# An antibody Fv against a TubC docking domain

The target is a TubC N-terminal docking domain-containing protein from Thermoactinomyces.

Target sequence: MMTLDLIEKVKEIGGELRVEGNQLKYRLPSGSERLVELIREKKMAIVTALTRPLIKNDEDYMNILRKLYVLARRIEAGEESLLKEYDELERLVLLYQGLI

Starting Fv, numbered sequentially along each chain: VH: QVQLPESGPRLVKPSETLSLTCSVSGETVSRYLGIWTWIRQHPGKGLEWIGNILYNGNTFYSPSLKTRLTISIDTSKNQFYLRLNSATAADTAVYYCARFNFGAISKTFRLLEYEVWGQGTTVTVSS VL: DIVMTQSPLSLPVTPGEPASISCRSSQSLLDDDGDYFLDWYLQKPGQSPQLLIYLYFRRTSGVPDRFSGSGSGTYFTLKISRVEAEDVGVYYCMQMLQVPPTFGQGTKVEIK

Computed backbone of the complex, before any changes:
């Protein structure tokens, strides 16, 4: 089950997901132990999906890929602090492609 | 080392379909951040972006060419393709395939090739 | 589409002299992060295009510091402080702020 499907499934069963500060908070009905395991495994992807605008069209997608290219070049040139932003944008691409 | 040789007929008759293949070696077209791209260069004019395709088959087309254009990918052959229907003399150009962006960051970023271009192939549309 | 207009289209130079190429876009290239998505490519004779400058002023790895980019809004400039024989070729500006990406017409730099 990929991250966006997992988020929708939690909503369908009456559960709740939210981000407070840097922490993912969740509340699920009893008997949801498999979903809790998936939520823990996919924490970073869920946090990204709940806190960043998702890619919704071709223009968004190309813009994000362009930014990833620029970040990669700047990280190669020594700007290592950009790795966090690179990882966030890469997760948006992976979410759009259904790969996480 | 990544290489992207273009191949296909060099002469195309008007109204026929222009078809080109980009054969990728040194990396897989399955890289999810790769942007597999066709660009052409007109005689006495500049470069024109044609379109691109992602590993999963999603395509982005130049609005001016969209109605005649198909870009496709075959991951089992590690190739992607250009088809341009109803060719005219205005389609005479050098055609490049290229890969923009890449699928992953490595701690040794300097070993990655951020843009890779084929050598280009000349296609002439003429009777 | 964003139209990119280069000037001049032909630029004969004497080695050791400066060269300047301008690129004007039909609309601002400013993105939502405050960066200008304007790139400069060089196509040397018999070669495929190669990226020199990205984000209007940032040199790619290995590009000499005699190359510099500047600009804002809709007007951008590539300068070569002292042209060398290896700098001949066709220079293109390109925007990738919007689909479709678009190129300028090219500026042919050659030794006179």
């Amino acid at each position: 089950m990929m991250t966006l499907d997992l988020i929708e499934k939690v909503k369908e069963i009456g559960g709740e997901l939210r981000v407070e500060g840097n922490q993912l908070k969740y509340r699920l009905p009893s008997g949801s132990e498999r979903l809790v395991e998936l939520i823990r495994e996919k924490k970073m992807a869920i946090v990204t999906a709940l806190t960043r605008p998702l890619i919704k069209n071709d223009e968004d997608y190309m813009n994000i890929l362009r930014k990833l290219y620029v970040l990669a070049r700047r990280i190669e040139a020594g700007e290592e602090s950009l790795l966090k932003e690179y990882d966030e944008l890469e997760r948006l691409v992976l979410l759009y492609q259904g790969l996480i | 080392q990544v290489q992207l040789p273009e191949s296909g007929p060099r002469l195309v008759k008007p109204s026929e379909t222009l078809s080109l293949t980009c054969s990728v070696s040194g990396e897989t077209v399955s890289r999810y951040l790769g942007i597999w791209t066709w660009i052409r260069q007109h005689p006495g004019k500049g470069l024109e972006w044609i379109g691109n395709i992602l590993y999963n088959g999603n395509t982005f087309y130049s609005p001016s060419l969209k109605t005649r254009l198909t870009i496709s990918i075959d991951t089992s052959k590690n190739q992607f393709y250009l088809r341009l229907n109803s060719a005219t003399a205005a389609d005479t150009a050098v055609y490049y395939c290229a890969r923009f962006n890449f699928g992953a960051i490595s701690k040794t970023f300097r070993l990655l090739e951020y843009e890779v271009w084929g050598q280009g192939t000349t296609v002439t549309v003429s009777s | 589409d964003i139209v990119m207009t280069q000037s001049p289209l032909s630029l004969p130079v004497t080695p050791g002299e400066p060269a300047s190429i301008s690129c004007r876009s039909s609309q601002s290239l400013l993105d939502d992060d405050g960066d200008y998505f304007l790139d400069w490519y060089l196509q040397k004779p018999g070669q495929s295009p190669q990226l020199l400058i990205y984000l209007y002023f940032r040199r790619t790895s290995g590009v000499p510091d005699r190359f510099s980019g500047s600009g804002s809004g809709t007007y951008f400039t590539l300068k070569i402080s002292r042209v060398e024989a290896e700098d001949v070729g066709v220079y293109y500006c390109m925007q990738m702020l919007q689909v479709p990406p678009t190129f300028g017409q090219g500026t042919k730099v050659e030794i006179k």

Nothing here has been measured: every structure and binding outcome is a computed prediction.

## Around target Tyr69 and Arg73

Trial 1 pairs VH Asn101→His with VL Tyr54→Asp, and is expected to raise affinity for the target. VL Tyr54, a framework residue, simply rests against target Arg73. Aspartate forms a salt bridge with that arginine and a hydrogen bond to target Tyr69, so charge pairing is a plausible source of the gain. In CDR-H3, the histidine gives up asparagine's hydrogen bond to the target Leu65 backbone and only grazes Tyr69. We cannot divide the credit, and both changes enter the incumbent, our best design so far.

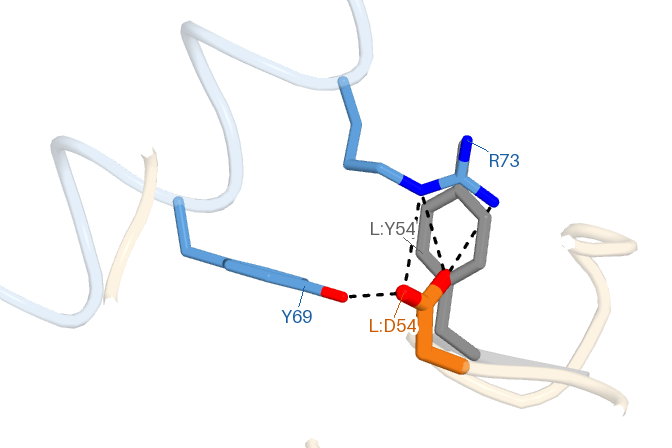
VL Tyr54→Asp beside target Tyr69 and Arg73, with the old binder overlaid on the new pose, the old side chain gray, the new one orange and target residues blue. The close-ups each come from a single predicted structure, whose polar contacts are dashed; the text goes by what most predictions agree on, which may be fewer bonds.

In trial 2, if you make VL Phe37→Leu and VL Asp54→Tyr, predicted binding goes down. Restoring tyrosine removes the salt bridge to target Arg73 and the hydrogen bond to Tyr69. In CDR-L1, the smaller leucine keeps target Arg66 but loses Val70. This fits a preference for acid at VL 54, though either loss could matter. The incumbent stays.

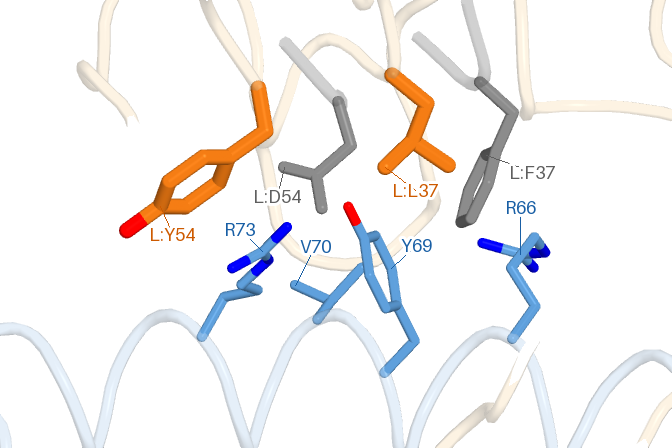
VL Asp54→Tyr and VL Phe37→Leu with target Arg66, Tyr69, Val70 and Arg73.

Think of trial 3, VL Leu55→Met with VL Arg59→Lys, as a large predicted downgrade. In the incumbent's CDR-L2, the leucine nestles against target Tyr69, Val70 and Arg73, while the arginine's backbone hydrogen-bonds to Arg73. Both swaps look conservative, yet the variant cannot be placed reliably on the target. Perhaps branched leucine fits where flexible methionine does not, but we have no new contacts to test that idea. We keep neither.

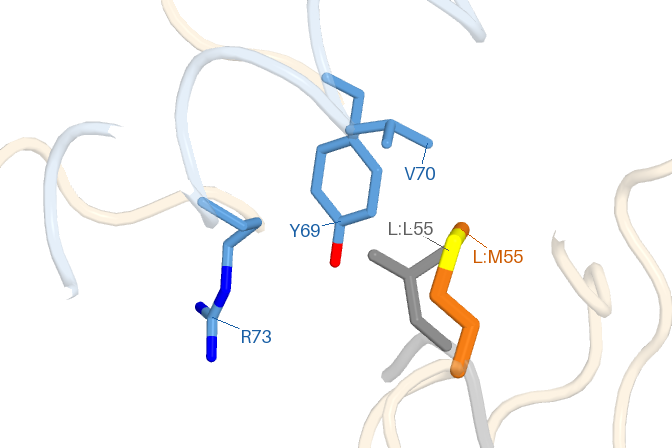
VL Leu55→Met with target Tyr69, Val70 and Arg73.

## The heavy-chain loops and their light-chain neighbours

Trial 4, VH Trp36→Lys with VH Asn58→Ile, is expected to leave affinity about where it was. VH 36, in CDR-H1, makes no lasting contact with the target as either residue. In CDR-H2, isoleucine turns a glancing touch on target Tyr96 into real packing, while hydrogen bonds to Arg73 disappear elsewhere. The effects may cancel, and the incumbent stands.

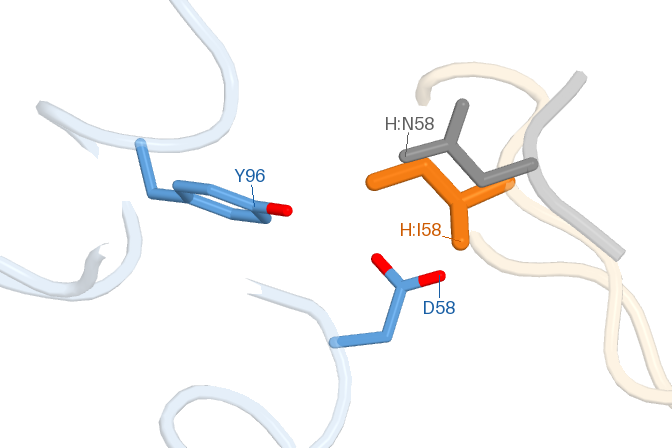
VH Asn58→Ile with target Asp58 and Tyr96.

If you make VH Leu112→Trp and VL Thr60→Gln, as trial 5 does, modelled binding falls. The CDR-H3 leucine lies against target Arg73, whereas tryptophan finds no stable contact, perhaps because its ring is too bulky for the spot. The CDR-L2 glutamine merely brushes target Tyr69 and Arg73, adding little to threonine's faint contact. Both are dropped.

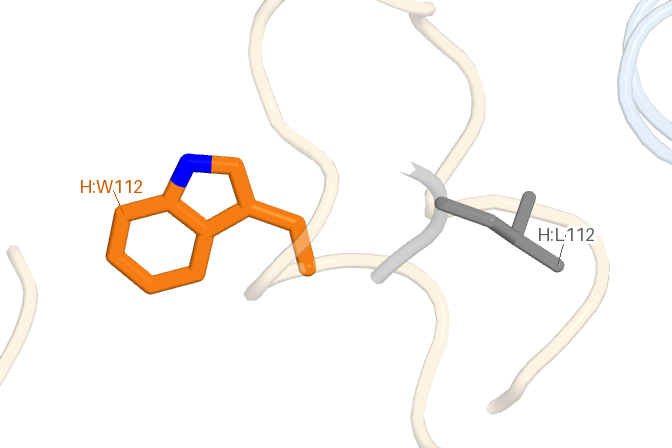
VH Leu112→Trp, with the old binder overlaid on the new pose and no target residue near enough to draw.

Think of trial 6, VH Tyr55→Phe with VL Met96→Phe, as a predicted upgrade. In CDR-L3, methionine hardly reaches target Arg66, but phenylalanine settles against both Arg66 and Tyr69. Nearby, VL Asp39 gains a hydrogen bond to Tyr69. In CDR-H2, removing the hydroxyl costs a hydrogen bond to the target Gln97 backbone, although the ring stays on Leu99. Fuller packing around Tyr69 may outweigh that loss. Both changes join the incumbent.

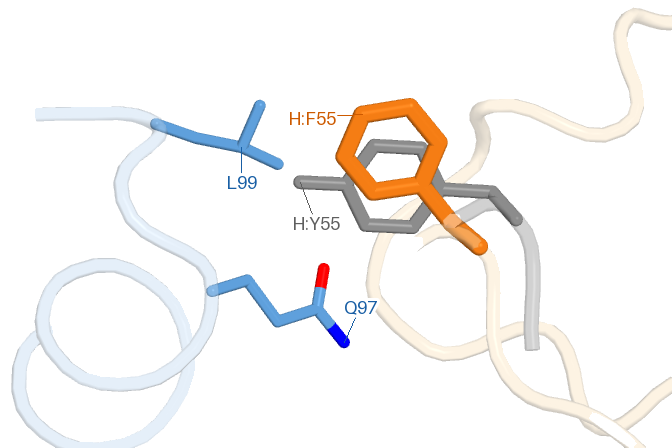
VH Tyr55→Phe with target Gln97 and Leu99.

Trial 7 combines VL Asp39→Arg with VL Phe96→Gln, and is expected to lower affinity sharply. No trustworthy complex emerges. The changes remove CDR-L1's hydrogen bond to target Tyr69 and the ring lying against Tyr69 and Arg66. They also bring a positive charge toward an already basic stretch of helix. Any of these could contribute, and we keep the incumbent.

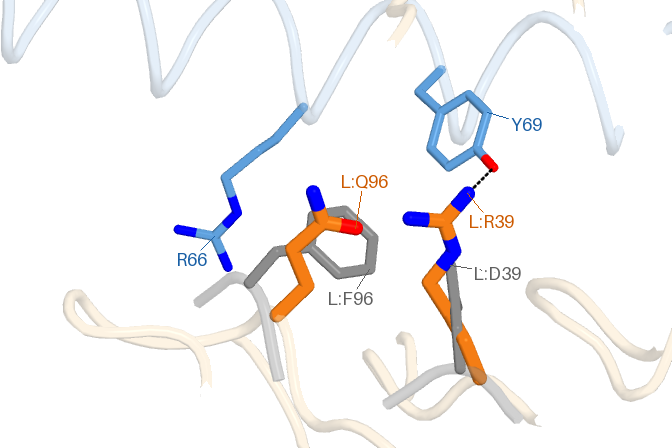
VL Phe96→Gln and VL Asp39→Arg with target Arg66 and Tyr69.

In trial 8, if you make VH Asn58→Asp, VH Gly103→Thr and VH Tyr114→Glu, predicted binding drops steeply. VH Asn58 by now hydrogen-bonds to target Asp58 and Tyr96, and aspartate instead sets one negative charge beside another. In CDR-H3, glycine's backbone hydrogen bond to target Tyr86 gives way to threonine's weak touches along the Tyr69 helix and on Tyr86. VH 114 loses only faint contacts with target Arg73 and Glu76. Repulsion and a disturbed loop are the likelier causes. All three are discarded.

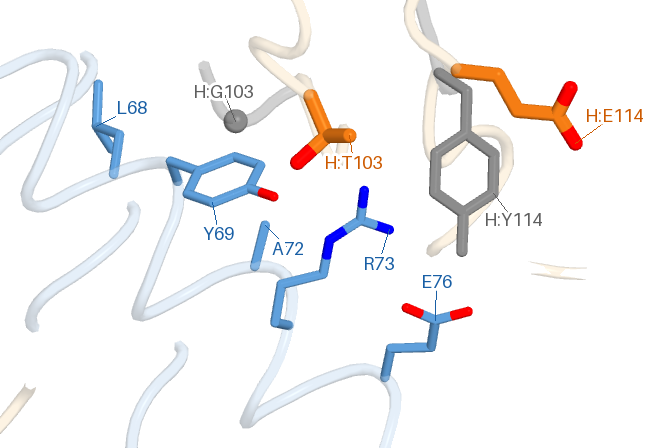
VH Gly103→Thr and VH Tyr114→Glu with target Leu68, Tyr69, Ala72, Arg73 and Glu76.

Think of trial 9, VH Leu54→Ser with VL Phe96→Glu, as a major downgrade in predicted binding. In CDR-H2, serine is too short to reproduce leucine's packing against target Tyr61. You might hope the glutamate would pair with target Arg66, but it scarcely reaches it, and the Tyr69 contact is gone. Both polar replacements at VL 96 have now accompanied steep losses, which suggests a nonpolar side chain belongs there, although neither came alone. The incumbent remains.

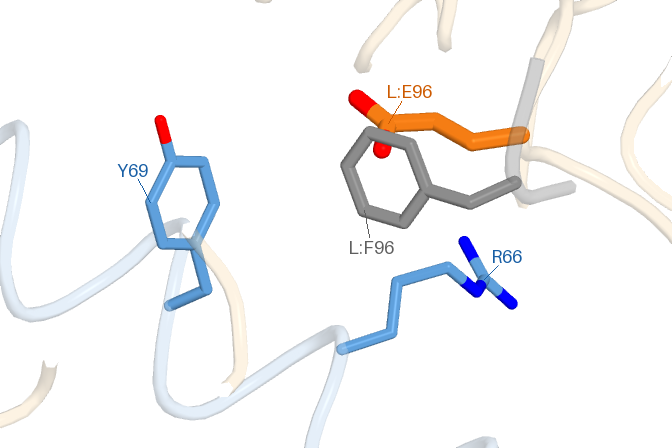
VL Phe96→Glu with target Arg66 and Tyr69.

## CDR-H2 and CDR-H3

Trial 10, VH Asn56→Leu with VH Lys107→Met, is expected to leave affinity essentially intact. In CDR-H2, leucine leans on target Gln97, which asparagine only skims along with Tyr96. In CDR-H3, methionine abandons lysine's salt bridges to target Asp87 and Glu90 and its contact with Tyr86. Those bridges may be worth little, as exposed ones often are, or the leucine may compensate. Neither change is kept.

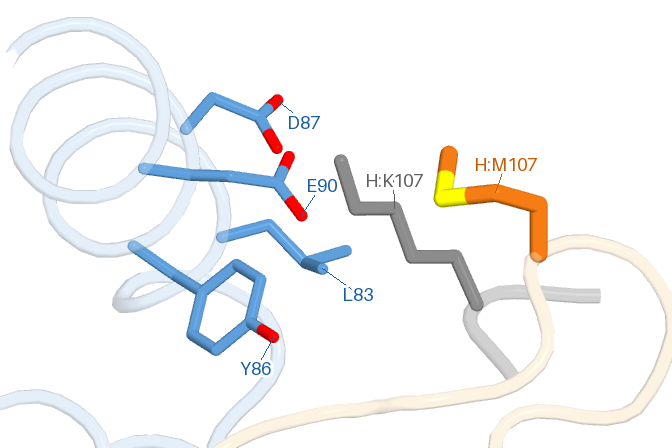
VH Lys107→Met with target Leu83, Tyr86, Asp87 and Glu90.

If you make VH Asn56→Ser and VH Tyr114→Glu in trial 11, modelled binding stays put. The serine sits against target Gln97 and hydrogen-bonds to it through the backbone, while the glutamate again falls out of contact. The incumbent is unchanged, but we learn something: VH Tyr114→Glu can be tolerated, which points to the other two changes in trial 8.

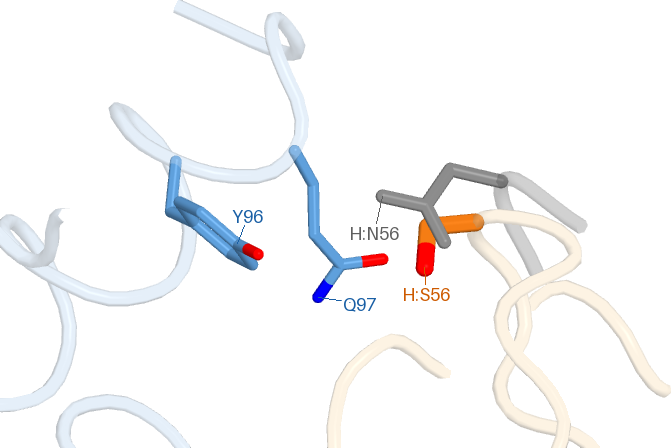
VH Asn56→Ser with target Tyr96 and Gln97.

Think of trial 12, VH Asn56→Gly, VH Ser106→Arg and VH Leu111→Tyr, as an upgrade to predicted binding. Glycine makes a backbone hydrogen bond to target Gln97, but so did serine, without a gain. In CDR-H3, VH 106 stays off the target and VH 111 just grazes target Glu76, both before and after. Some contacts elsewhere even vanish, including that of VL Phe96 with target Arg66. The contacts do not explain this result, though loop shape might. All three changes pass into the incumbent.

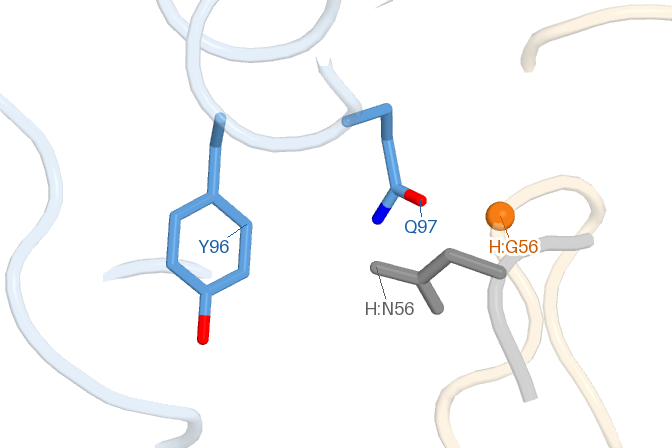
VH Asn56→Gly with target Tyr96 and Gln97.

## CDR-L1 and the heavy-chain loops

Trial 13 brings VH Leu112→Lys, VH Glu113→Val and VL Asp35→Tyr, and is expected to lower affinity greatly. In the incumbent, the leucine contacts target Ala72, Arg73 and Glu76, with a backbone hydrogen bond to Glu76. Its CDR-H3 neighbour stays off the target, and the CDR-L1 aspartate rests on target Val70. Lysine near Arg73 could be unfavorable, but without a dependable model of the complex we cannot tell. None is kept.

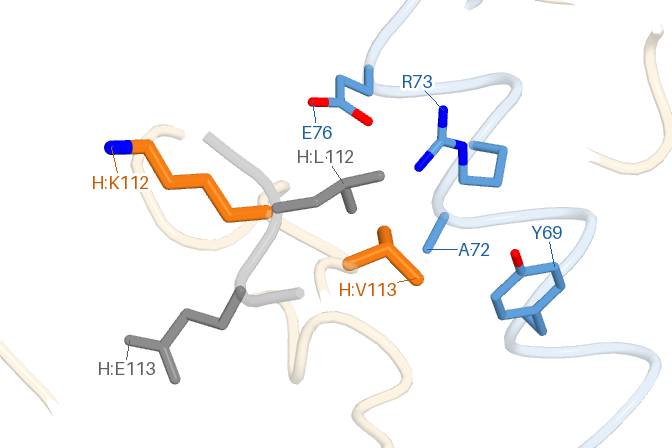
VH Leu112→Lys and VH Glu113→Val with target Tyr69, Ala72, Arg73 and Glu76.

In trial 14, if you make just VH Glu113→Val and VL Asp35→Tyr, predicted binding still falls a long way, so the lysine is not needed for a large loss. The tyrosine keeps target Val70 and adds packing and a hydrogen bond with Arg74. The valine remains out of contact, and VL Asp54 slips off target Tyr69. These contacts hardly account for the drop. Removing two acids may weaken attraction to the basic helix, or alter the loops. The incumbent holds.

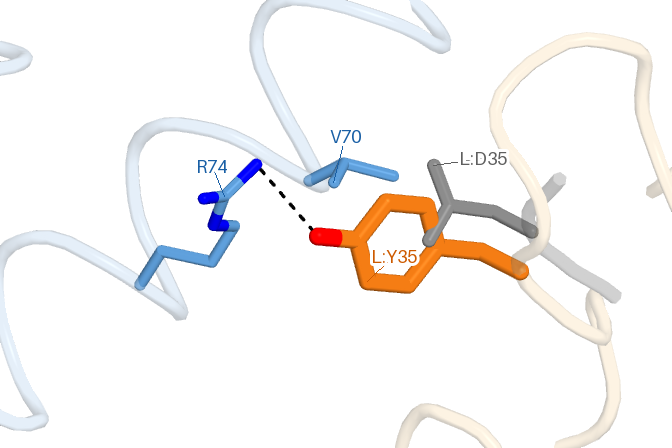
VL Asp35→Tyr with target Val70 and Arg74.

Think of trial 15, VH Leu33→Ile with VL Asp39→Trp, as neutral for predicted binding. The CDR-H1 side chain shifts from target Val93 to Leu65, trading one hydrophobic partner for another. Tryptophan replaces the hydrogen bond to target Tyr69 with packing, while VH Phe102 loses its hold on Leu65 and Tyr69. So VL 39 apparently need not be acidic, and trial 7 probably reflects more than a missing hydrogen bond. We adopt neither change.

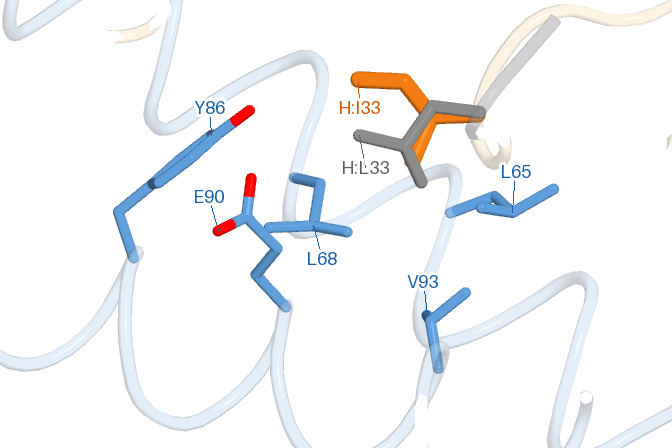
VH Leu33→Ile with target Leu65, Leu68, Tyr86, Glu90 and Val93.

Trial 16, VH Phe102→Leu with VH Phe109→Thr, is expected to leave affinity much the same. Leucine keeps target Leu65 and Tyr69 but loses Met62, Arg66 and a backbone hydrogen bond with Tyr69. Threonine gives up the ring's contacts with target Ile75, Leu83 and Tyr86. VL Phe96 regains Arg66, which may help, but the contacts leave it unclear why shrinking two CDR-H3 side chains costs so little. The incumbent stays.

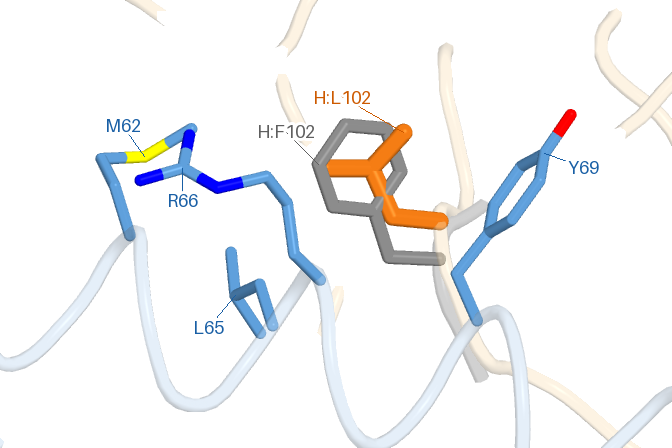
VH Phe102→Leu with target Met62, Leu65, Arg66 and Tyr69.

## The whole interface

The best design is the one from trial 12. It carries VH Tyr55→Phe, Asn56→Gly, Asn101→His, Ser106→Arg and Leu111→Tyr, with VL Tyr54→Asp and Met96→Phe. It is predicted to bind far better than the starting Fv, and its modelled interface is moderately confident.

Final sequence: VH: QVQLPESGPRLVKPSETLSLTCSVSGETVSRYLGIWTWIRQHPGKGLEWIGNILFGGNTFYSPSLKTRLTISIDTSKNQFYLRLNSATAADTAVYYCARFHFGAIRKTFRYLEYEVWGQGTTVTVSS VL: DIVMTQSPLSLPVTPGEPASISCRSSQSLLDDDGDYFLDWYLQKPGQSPQLLIDLYFRRTSGVPDRFSGSGSGTYFTLKISRVEAEDVGVYYCMQFLQVPPTFGQGTKVEIK

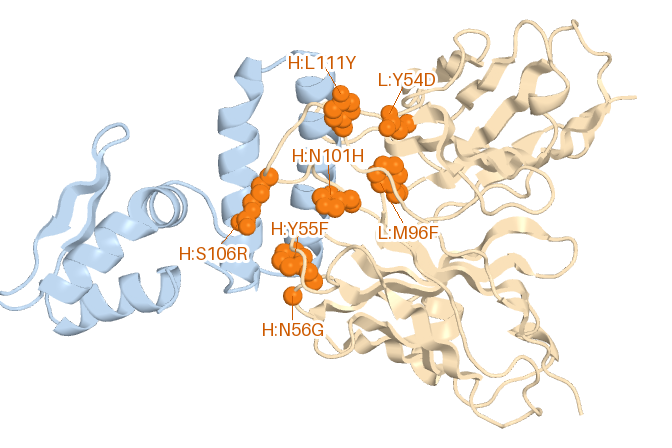
The final complex, with the target pale blue, the binder pale orange and side chains that differ from the start as orange spheres.

So what does this target want? Since changes always came in groups, each preference is an inference. The predictions favor a close fit along the target helix bearing Arg66, Tyr69, Val70 and Arg73. That means an acid at VL 54 to pair with Arg73, an aromatic ring at VL 96 against Tyr69, and leucines at VL 55 and VH 112. VL Asp33 pairs with target Lys67 in both the starting and final designs, though it was never varied.

Beyond that helix, they favor hydrophobic side chains at VH 54, against target Tyr61, and VH 55, near Leu99. They also favor an uncharged VH 58 beside target Asp58, and keeping glycine at VH 103. There appears to be more freedom at VH 56, 102, 107, 109 and 114.

The predictions argue against polar residues at VL 96, bulk at VH 112, an acid at VH 58, and removing VL Asp35 and VH Glu113 together. They also warn against judging a change by its contacts alone: a design can gain contacts and fare much worse in the model, or shed them at little apparent cost.